The starting design is a 116-residue nanobody, modelled against a largely helical patch of sulfite oxidase from a Chloroflexota bacterium, with all three of its CDR loops in contact.

Target sequence, possibly a single domain of the enzyme: MGIYVTKHHHDEAACPAGHPEMGPMLLQHLSDENAAKMGITVKGDAVVGGHDFYMILDAPSLEKVQEFMGPFIQAGSVEIMEADTCSQVVARGDCGPTAKIWTSGVPA

Starting nanobody: QVQLVESGGGLVRTGGSLRLSCAASGSTRSIALVKWYRQAPGLQREWIATIDSYGNKEYASSVEGRFTGSRENEETVYLYLNNLEPEDTAVYYCEVLFWFELRPYWGQGTQVTVSS

This is the structural model for those sequences.
């Protein structure tokens, strides 16, 4: 199990938020029930203006995060960063090296 | 380029069964939602089934209990047609919505003919 921070960006023309079927399907994808099938807990999610979507995940591996990000990888871009809690950083006394980042993308 | 192909139609006797398939190729995206429609000669296209990526399925009352949708993989969906009747004779179409594609795609259709 590890902590991952994800960022997804999509172009305005591809935005699913107003689509009567795509939006609800994305919410079902992100549901606790579906995430749990991949061993994932969604700790938090947020949409920032400019079509950026962030999550904080507990997950068993990068491969499972990539699987969970499947719909998002297919449009725009996805970044996945390995992360630690503040408690973990303080306990070891060090923020650590540059984060490992997995990146995917479809040109804008 | 995206290609969407229905297949599995044919001639079958009343009470028979067929398996229709809807297969996508050439897409960099996976299927989010599949709908099945049918159109008999001289009639409007009729919605008959919706299958999503998470096991949820919905059917028109005219086919519920006889037709079953299933998802084979990220590119292929099936529609099982059981206990077919002459009024099921139609061209069957799939409509596919891919993740983050805001417009659906349609196949060319597959003919189902049910004889007495």

Numbering runs sequentially along each chain rather than by an antibody scheme, and all mutations are in the binder. In CDR3, Trp99 lies against target Met22, Met25, Leu26 and Pro71, while Phe100 nestles among target His8, Pro16, Leu26, Pro71, Phe72 and Ala75. The binder's Leu97 and Leu102 flank this pair. From CDR2, Tyr54 hydrogen-bonds to target His29. In CDR1, Ser30 hydrogen-bonds to target Gln74, and Lys35 forms a salt bridge with target Glu21.

Every structure and effect on binding here is computed rather than measured, reflecting a structure predictor's judgement of the interface.

## Variant 1

What does T28K/F98V do to the starting design?

The pair is predicted to be harmless, with no gain, so the start remains the working design. Lys28 grazes target Gln74, where threonine had no lasting contact. Val98, like the phenylalanine before it, only brushes target Met22, which suggests that the interface has little use for this ring.

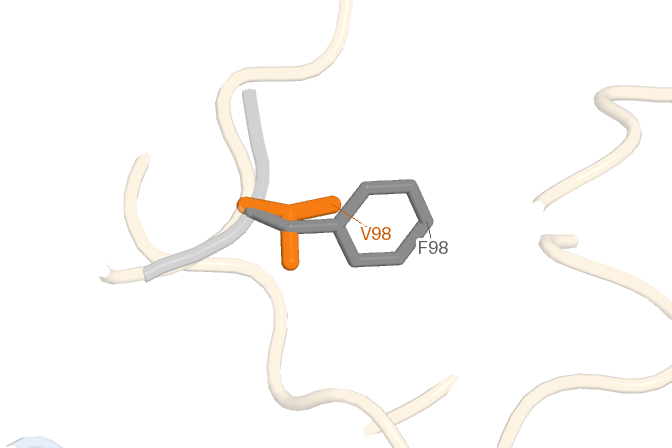
F98V, with no target residue near enough to draw; close-ups show the old side chain in gray, the new in orange and any target residues in blue. These views use one predicted model apiece and draw its polar contacts as dashes; a bond that most other predictions lack is treated as absent in the text.

## Variant 2

How does R29G/L33I/K35P/F100W fare?

It comes out far behind in the prediction and cannot be placed reliably on the target. Pro35 gives up the charge that paired with target Glu21 and may distort the binder's backbone, while tryptophan may crowd the space Phe100 fills. Neither effect can be separated from the other mutations.

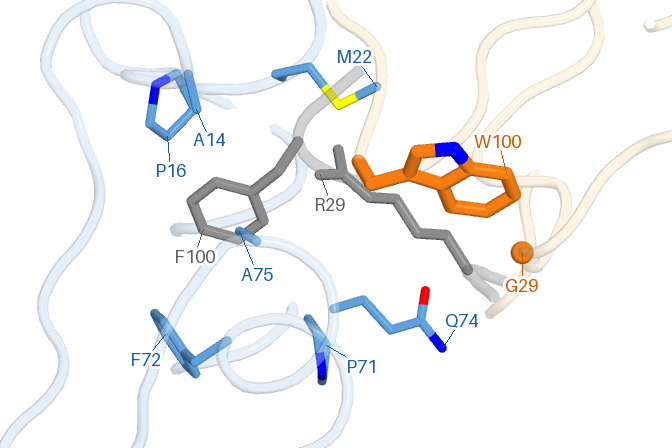
F100W and R29G, with target residues including Pro16, Phe72 and Gln74.

## Variant 3

What follows from T28K/Y54V?

It scores about level with the working design and is not kept. Valine still meets target Gln28 and Asn34 but loses tyrosine's contact with Met25 and hydrogen bond to His29. Lys28 again skims target Gln74. Among other shifts, binder Leu33 moves from target Glu21 to Met25, and binder Arg29 settles on target Ala75, perhaps offsetting the loss.

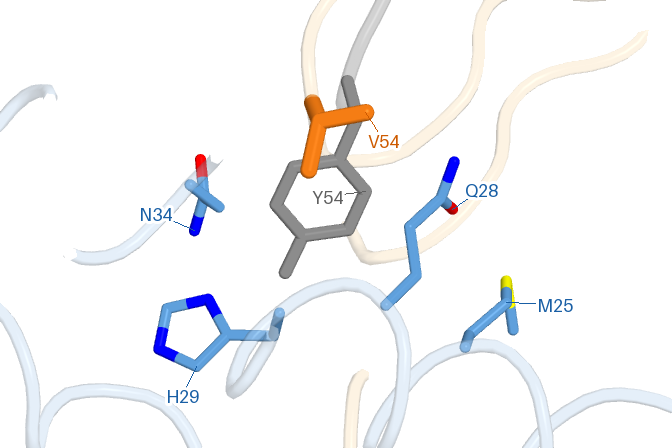
Y54V beside target Met25, Gln28, His29 and Asn34.

## Variant 4

How does R29Y/F100V compare?

It underperforms in silico, with no dependable binding geometry. Binder Arg29 only brushed target Gln74 and Ala75, whereas Phe100 was well surrounded. Valine's shorter reach into that largely nonpolar site is the likelier cause, though the mutations are not tested apart.

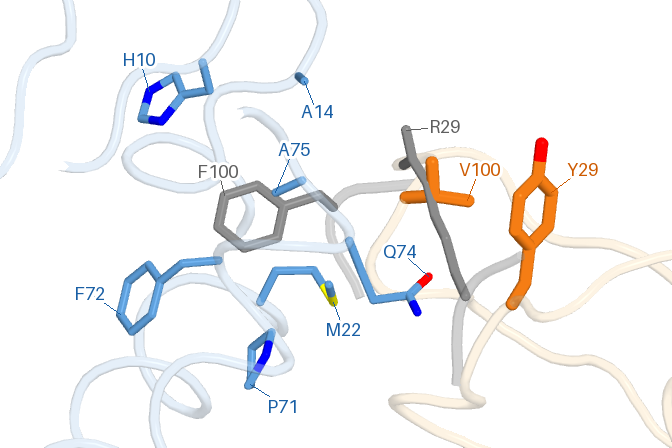
F100V and R29Y, with target residues including Pro71, Phe72 and Gln74.

## Variant 5

What is the effect of N56I/W99Y?

The pair is predicted to be harmful, and its placement is uncertain. Isoleucine's side chain cannot reproduce the hydrogen bond from Asn56 to target Gln28. Tyrosine is smaller and more polar than Trp99, so it may also cover target Met22, Met25 and Leu26 less well.

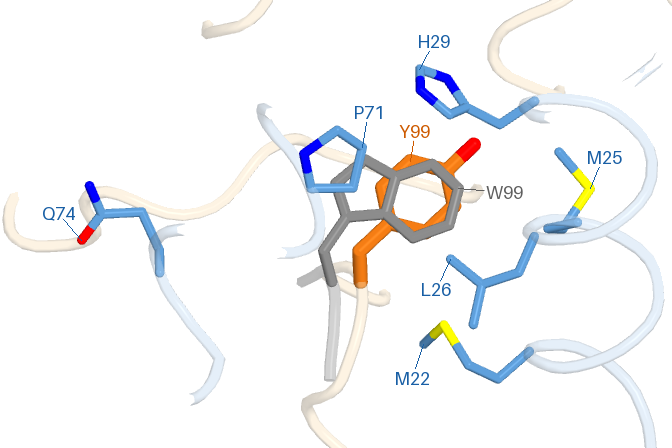
W99Y, with target residues including Met22, Met25, Leu26 and Pro71.

## Variant 6

Where does R29Q/F100Y land?

It scores far below the working design, leaving no trustworthy complex to inspect. Tyrosine adds only a hydroxyl to Phe100, but burying that group near target Leu26 and Phe72 could be costly without room or a hydrogen-bond partner. R29Q may contribute too.

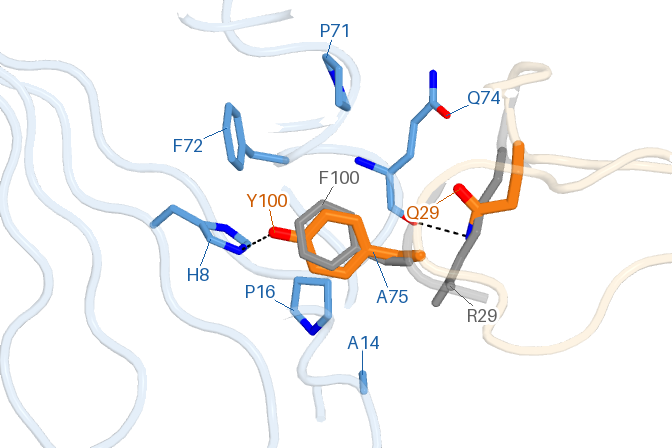
F100Y and R29Q, with target residues including His8, Phe72 and Gln74.

## Variant 7

What happens with Y54W/F98W?

The prediction is essentially unchanged, and the working design stands. Trp54 covers target Met25, Gln28 and His29, without tyrosine's hydrogen bond or its contact with Asn34. Trp98 hardly reaches target Met22. Some neighbouring contacts rearrange, but both positions seem to accept a larger ring without profiting from it.

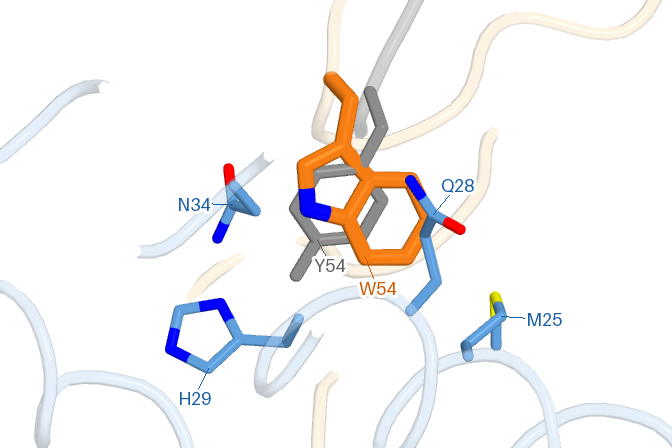
Y54W beside target Met25, Gln28, His29 and Asn34.

## Variant 8

How does L33K/L97A/F98V/W99I perform?

It underperforms heavily in silico and finds no convincing fit. Ala97 shortens a side chain that rested on target His19 and Met22, and Ile99 removes the broad ring over the target's methionines. Lost nonpolar coverage is a plausible cause, although Lys33 also adds a charge near binder Lys35. F98V was tolerated earlier.

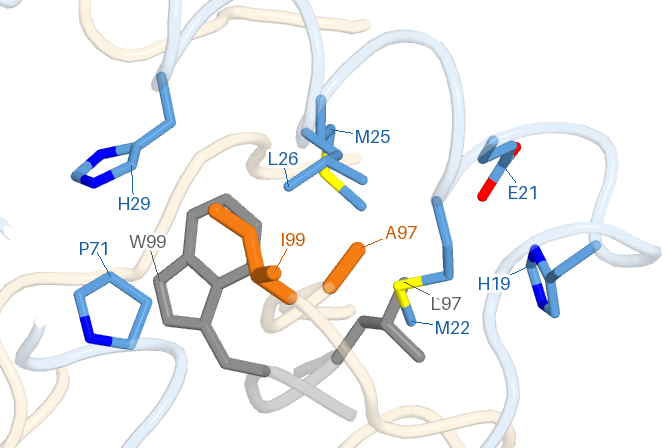
W99I and L97A, with target residues including His19, Met22 and Met25.

## Variant 9

What comes of S30G/Y54N/W99I/L102S?

This set falls far behind in the prediction, with its position on the target unresolved. Gly30 lacks serine's hydroxyl for bonding to target Gln74, and positions 54 and 99 lose their rings. A small polar serine replaces the leucine that lay against target Ala14, Cys15 and His19. Any of these losses could matter.

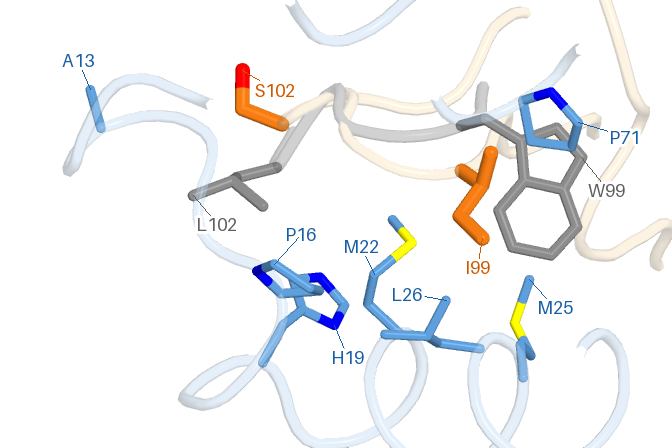
W99I and L102S, with target residues including His19, Met22 and Leu26.

## Variant 10

Where does S30T/S53A/Y54F/F100P stand?

It is predicted to be very harmful, and no reliable arrangement emerges. The first three mutations are chemically modest, so suspicion falls on Pro100, which removes the ring beside target Pro71 and Phe72 and constrains the CDR3 backbone. The combination cannot confirm this.

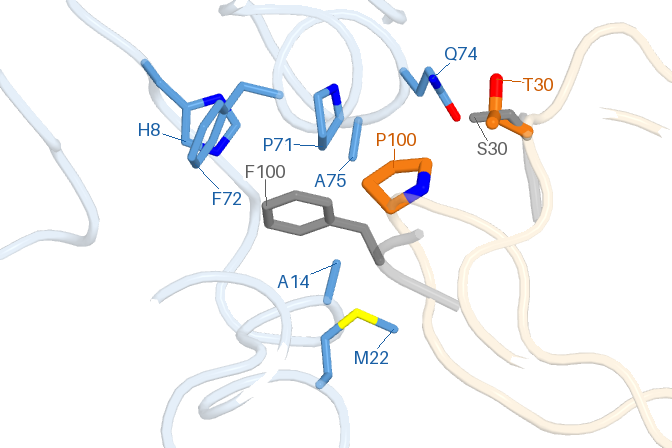
F100P and S30T, with the variant laid onto the earlier design's pose near target Pro71, Phe72 and Gln74.

## Variant 11

How does A32V/S53A fare?

It comes out ahead in the prediction and becomes the working design. Ala32 only just reached target Met25, whereas valine's extra methyl groups rest against it. Position 53 loses its faint contact with the same methionine. Better nonpolar packing by Val32 is a reasonable explanation, though S53A may share the credit.

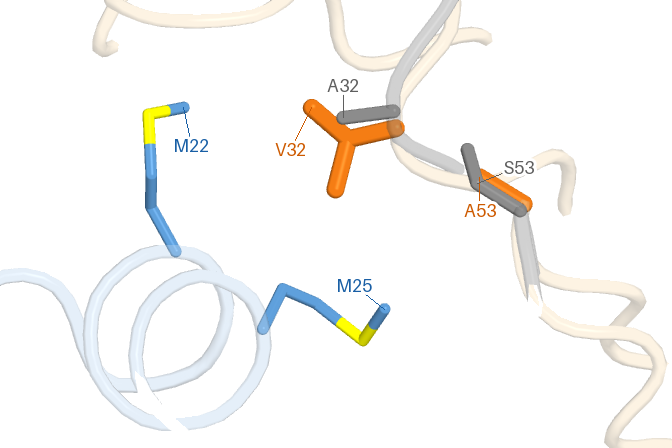
A32V and S53A beside target Met22 and Met25.

## Variant 12

What does F100L/L102I do?

It scores far below the new working design and has no well-defined docking position. Both replacements stay hydrophobic, which points to shape. Leucine lacks the flat ring that reached target His8, His10 and Phe72. Isoleucine branches nearer the main chain and might disturb the backbone hydrogen bond from position 102 to target His19.

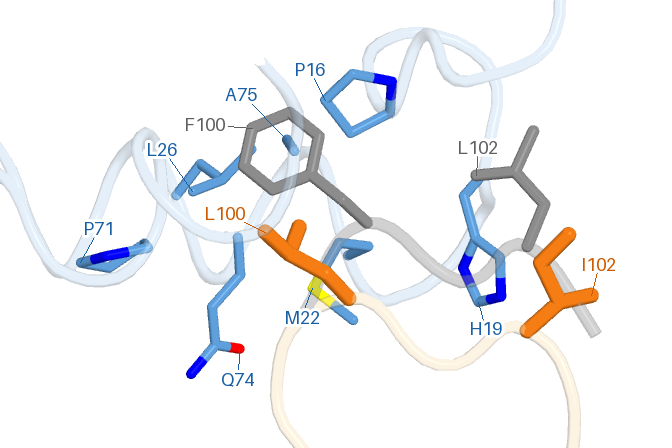
F100L and L102I, with target residues including Pro16, His19 and Pro71.

## Variant 13

What is the result of Y54T/F98S?

The variant underperforms by a wide margin in silico, and its contacts cannot be read with confidence. Valine was tolerated at each position in separate variants, so smaller size alone is a weak explanation. Polar threonine may suit the target surface around Met25 and Gln28 poorly, or Ser98 may give CDR3 less internal support.

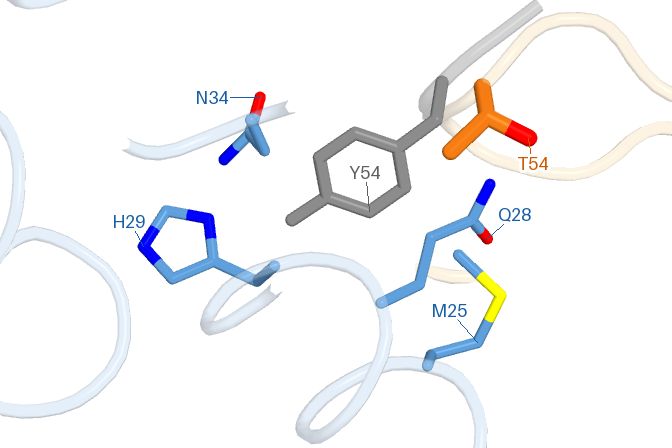
Y54T beside target Met25, Gln28, His29 and Asn34.

## Variant 14

How does R29Y/L33I compare?

It comes out behind in the prediction and is dropped. In the working design, Arg29 hydrogen-bonds to the backbone of target Gln74, whereas tyrosine merely leans on that residue. Ile33 keeps target Glu21 and adds Met25, but binder Phe100 loses touch with target His8 and His10. The losses may outweigh the added packing.

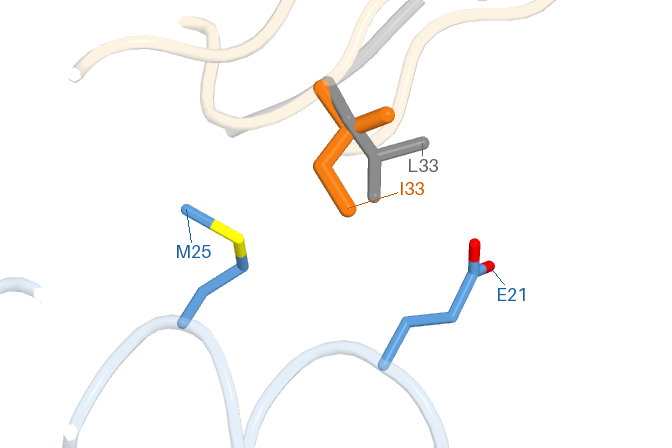
L33I beside target Glu21 and Met25.

## Variant 15

What follows from I31M/L33I/V34A/F98L?

It outperforms the working design in silico, and all four mutations are carried forward. Ile33 again spans target Glu21 and Met25, this time with binder Arg29 retained. Positions 31 and 34 make no persistent target contact before or after, and Leu98 stays at the fringe of target Met22. The extra packing may help, but L33I also appeared in unfavorable variants, so indirect effects on loop shape could matter as much.

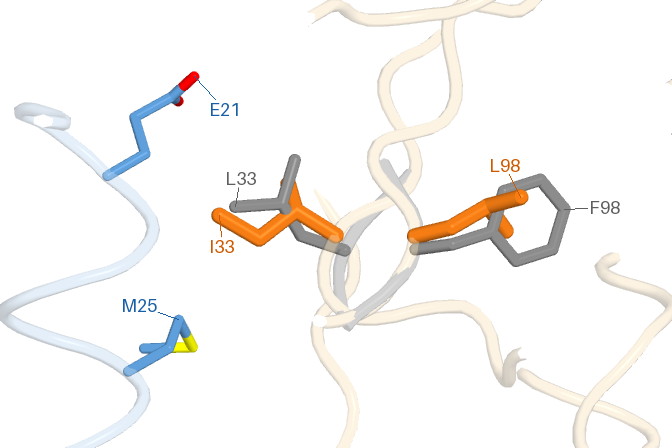
L33I and F98L, with target Glu21 and Met25.

## Variant 16

What happens with N56G/E101K?

The pair is predicted to be helpful and joins the working design. The mutated residues' own contacts do not explain why: Gly56 forfeits the hydrogen bond to target Gln28, and Lys101, like glutamate, only skims target Met22. The loops may sit differently, since binder Trp99 now reaches target Gln74 and binder Leu102 reaches target Met22. Binder Arg29 trades contact with target Ala75 for a hydrogen bond to the Gln74 backbone.

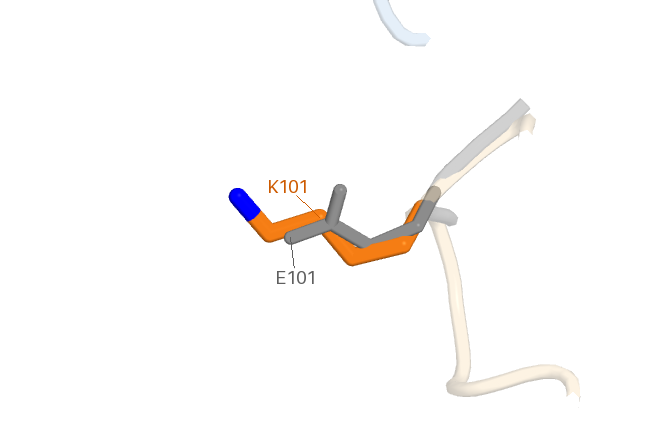
E101K, with no target residue near enough to draw.

## Variant 17

Where does L97I/F100L land?

It scores far below the working design, yields no credible placement and is discarded. Ile97 changes the branching of a side chain that met target His19 and Met22. Leu100 removes the ring lying among target His10, Pro16, Pro71, Phe72 and Ala75. As in variant 12, hydrophobicity without the matching shape appears insufficient.

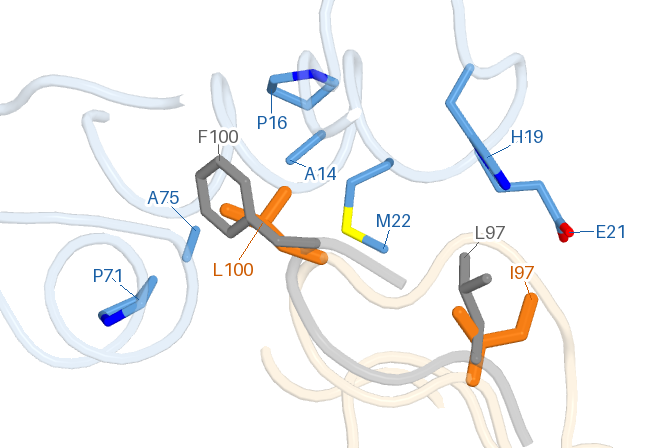
F100L and L97I, with target residues including Pro16, His19, Met22 and Pro71.

## What the predictions favor

The best design is variant 16, which carries I31M/A32V/L33I/V34A/S53A/N56G/F98L/E101K. It comes out far ahead of the start in the prediction, with moderate confidence in its modelled interface.

Final nanobody: QVQLVESGGGLVRTGGSLRLSCAASGSTRSMVIAKWYRQAPGLQREWIATIDAYGGKEYASSVEGRFTGSRENEETVYLYLNNLEPEDTAVYYCEVLLWFKLRPYWGQGTQVTVSS

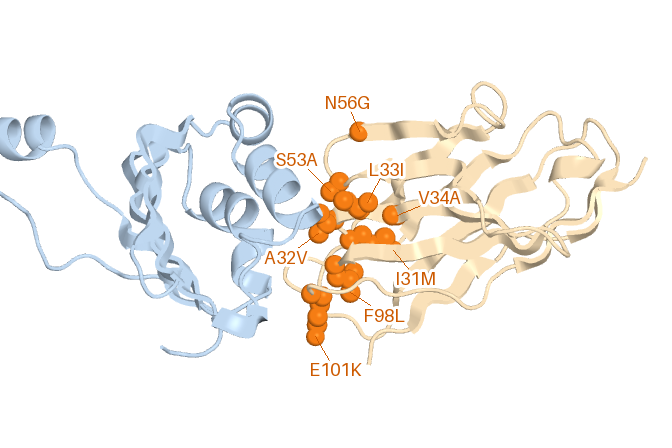
The whole final complex, with the target in pale blue, the binder in pale orange and side chains that differ from the start as orange spheres.

The predictions favor a hydrophobic CDR3 of particular shape: Trp99 across target Met22, Met25 and Leu26, Phe100 against target Pro16, Pro71 and Phe72, and leucines at 97 and 102 beside target His19. Every variant altering one of these four falls behind, although each also carries other mutations.

Around that core, the favored design brings branched nonpolar side chains, Val32 and Ile33, onto target Met25. It keeps Arg29 and Ser30 as hydrogen-bond partners for target Gln74, and Lys35 as a positive charge opposite target Glu21. Binder position 54 accepts tyrosine, tryptophan or valine, position 98 accepts hydrophobic residues of varied size, and the hydrogen bond from position 56 appears dispensable.

The predictions argue against shrinking Trp99, reshaping the flanking leucines, putting small polar residues at both 54 and 98, and replacing Phe100, even with another aromatic residue.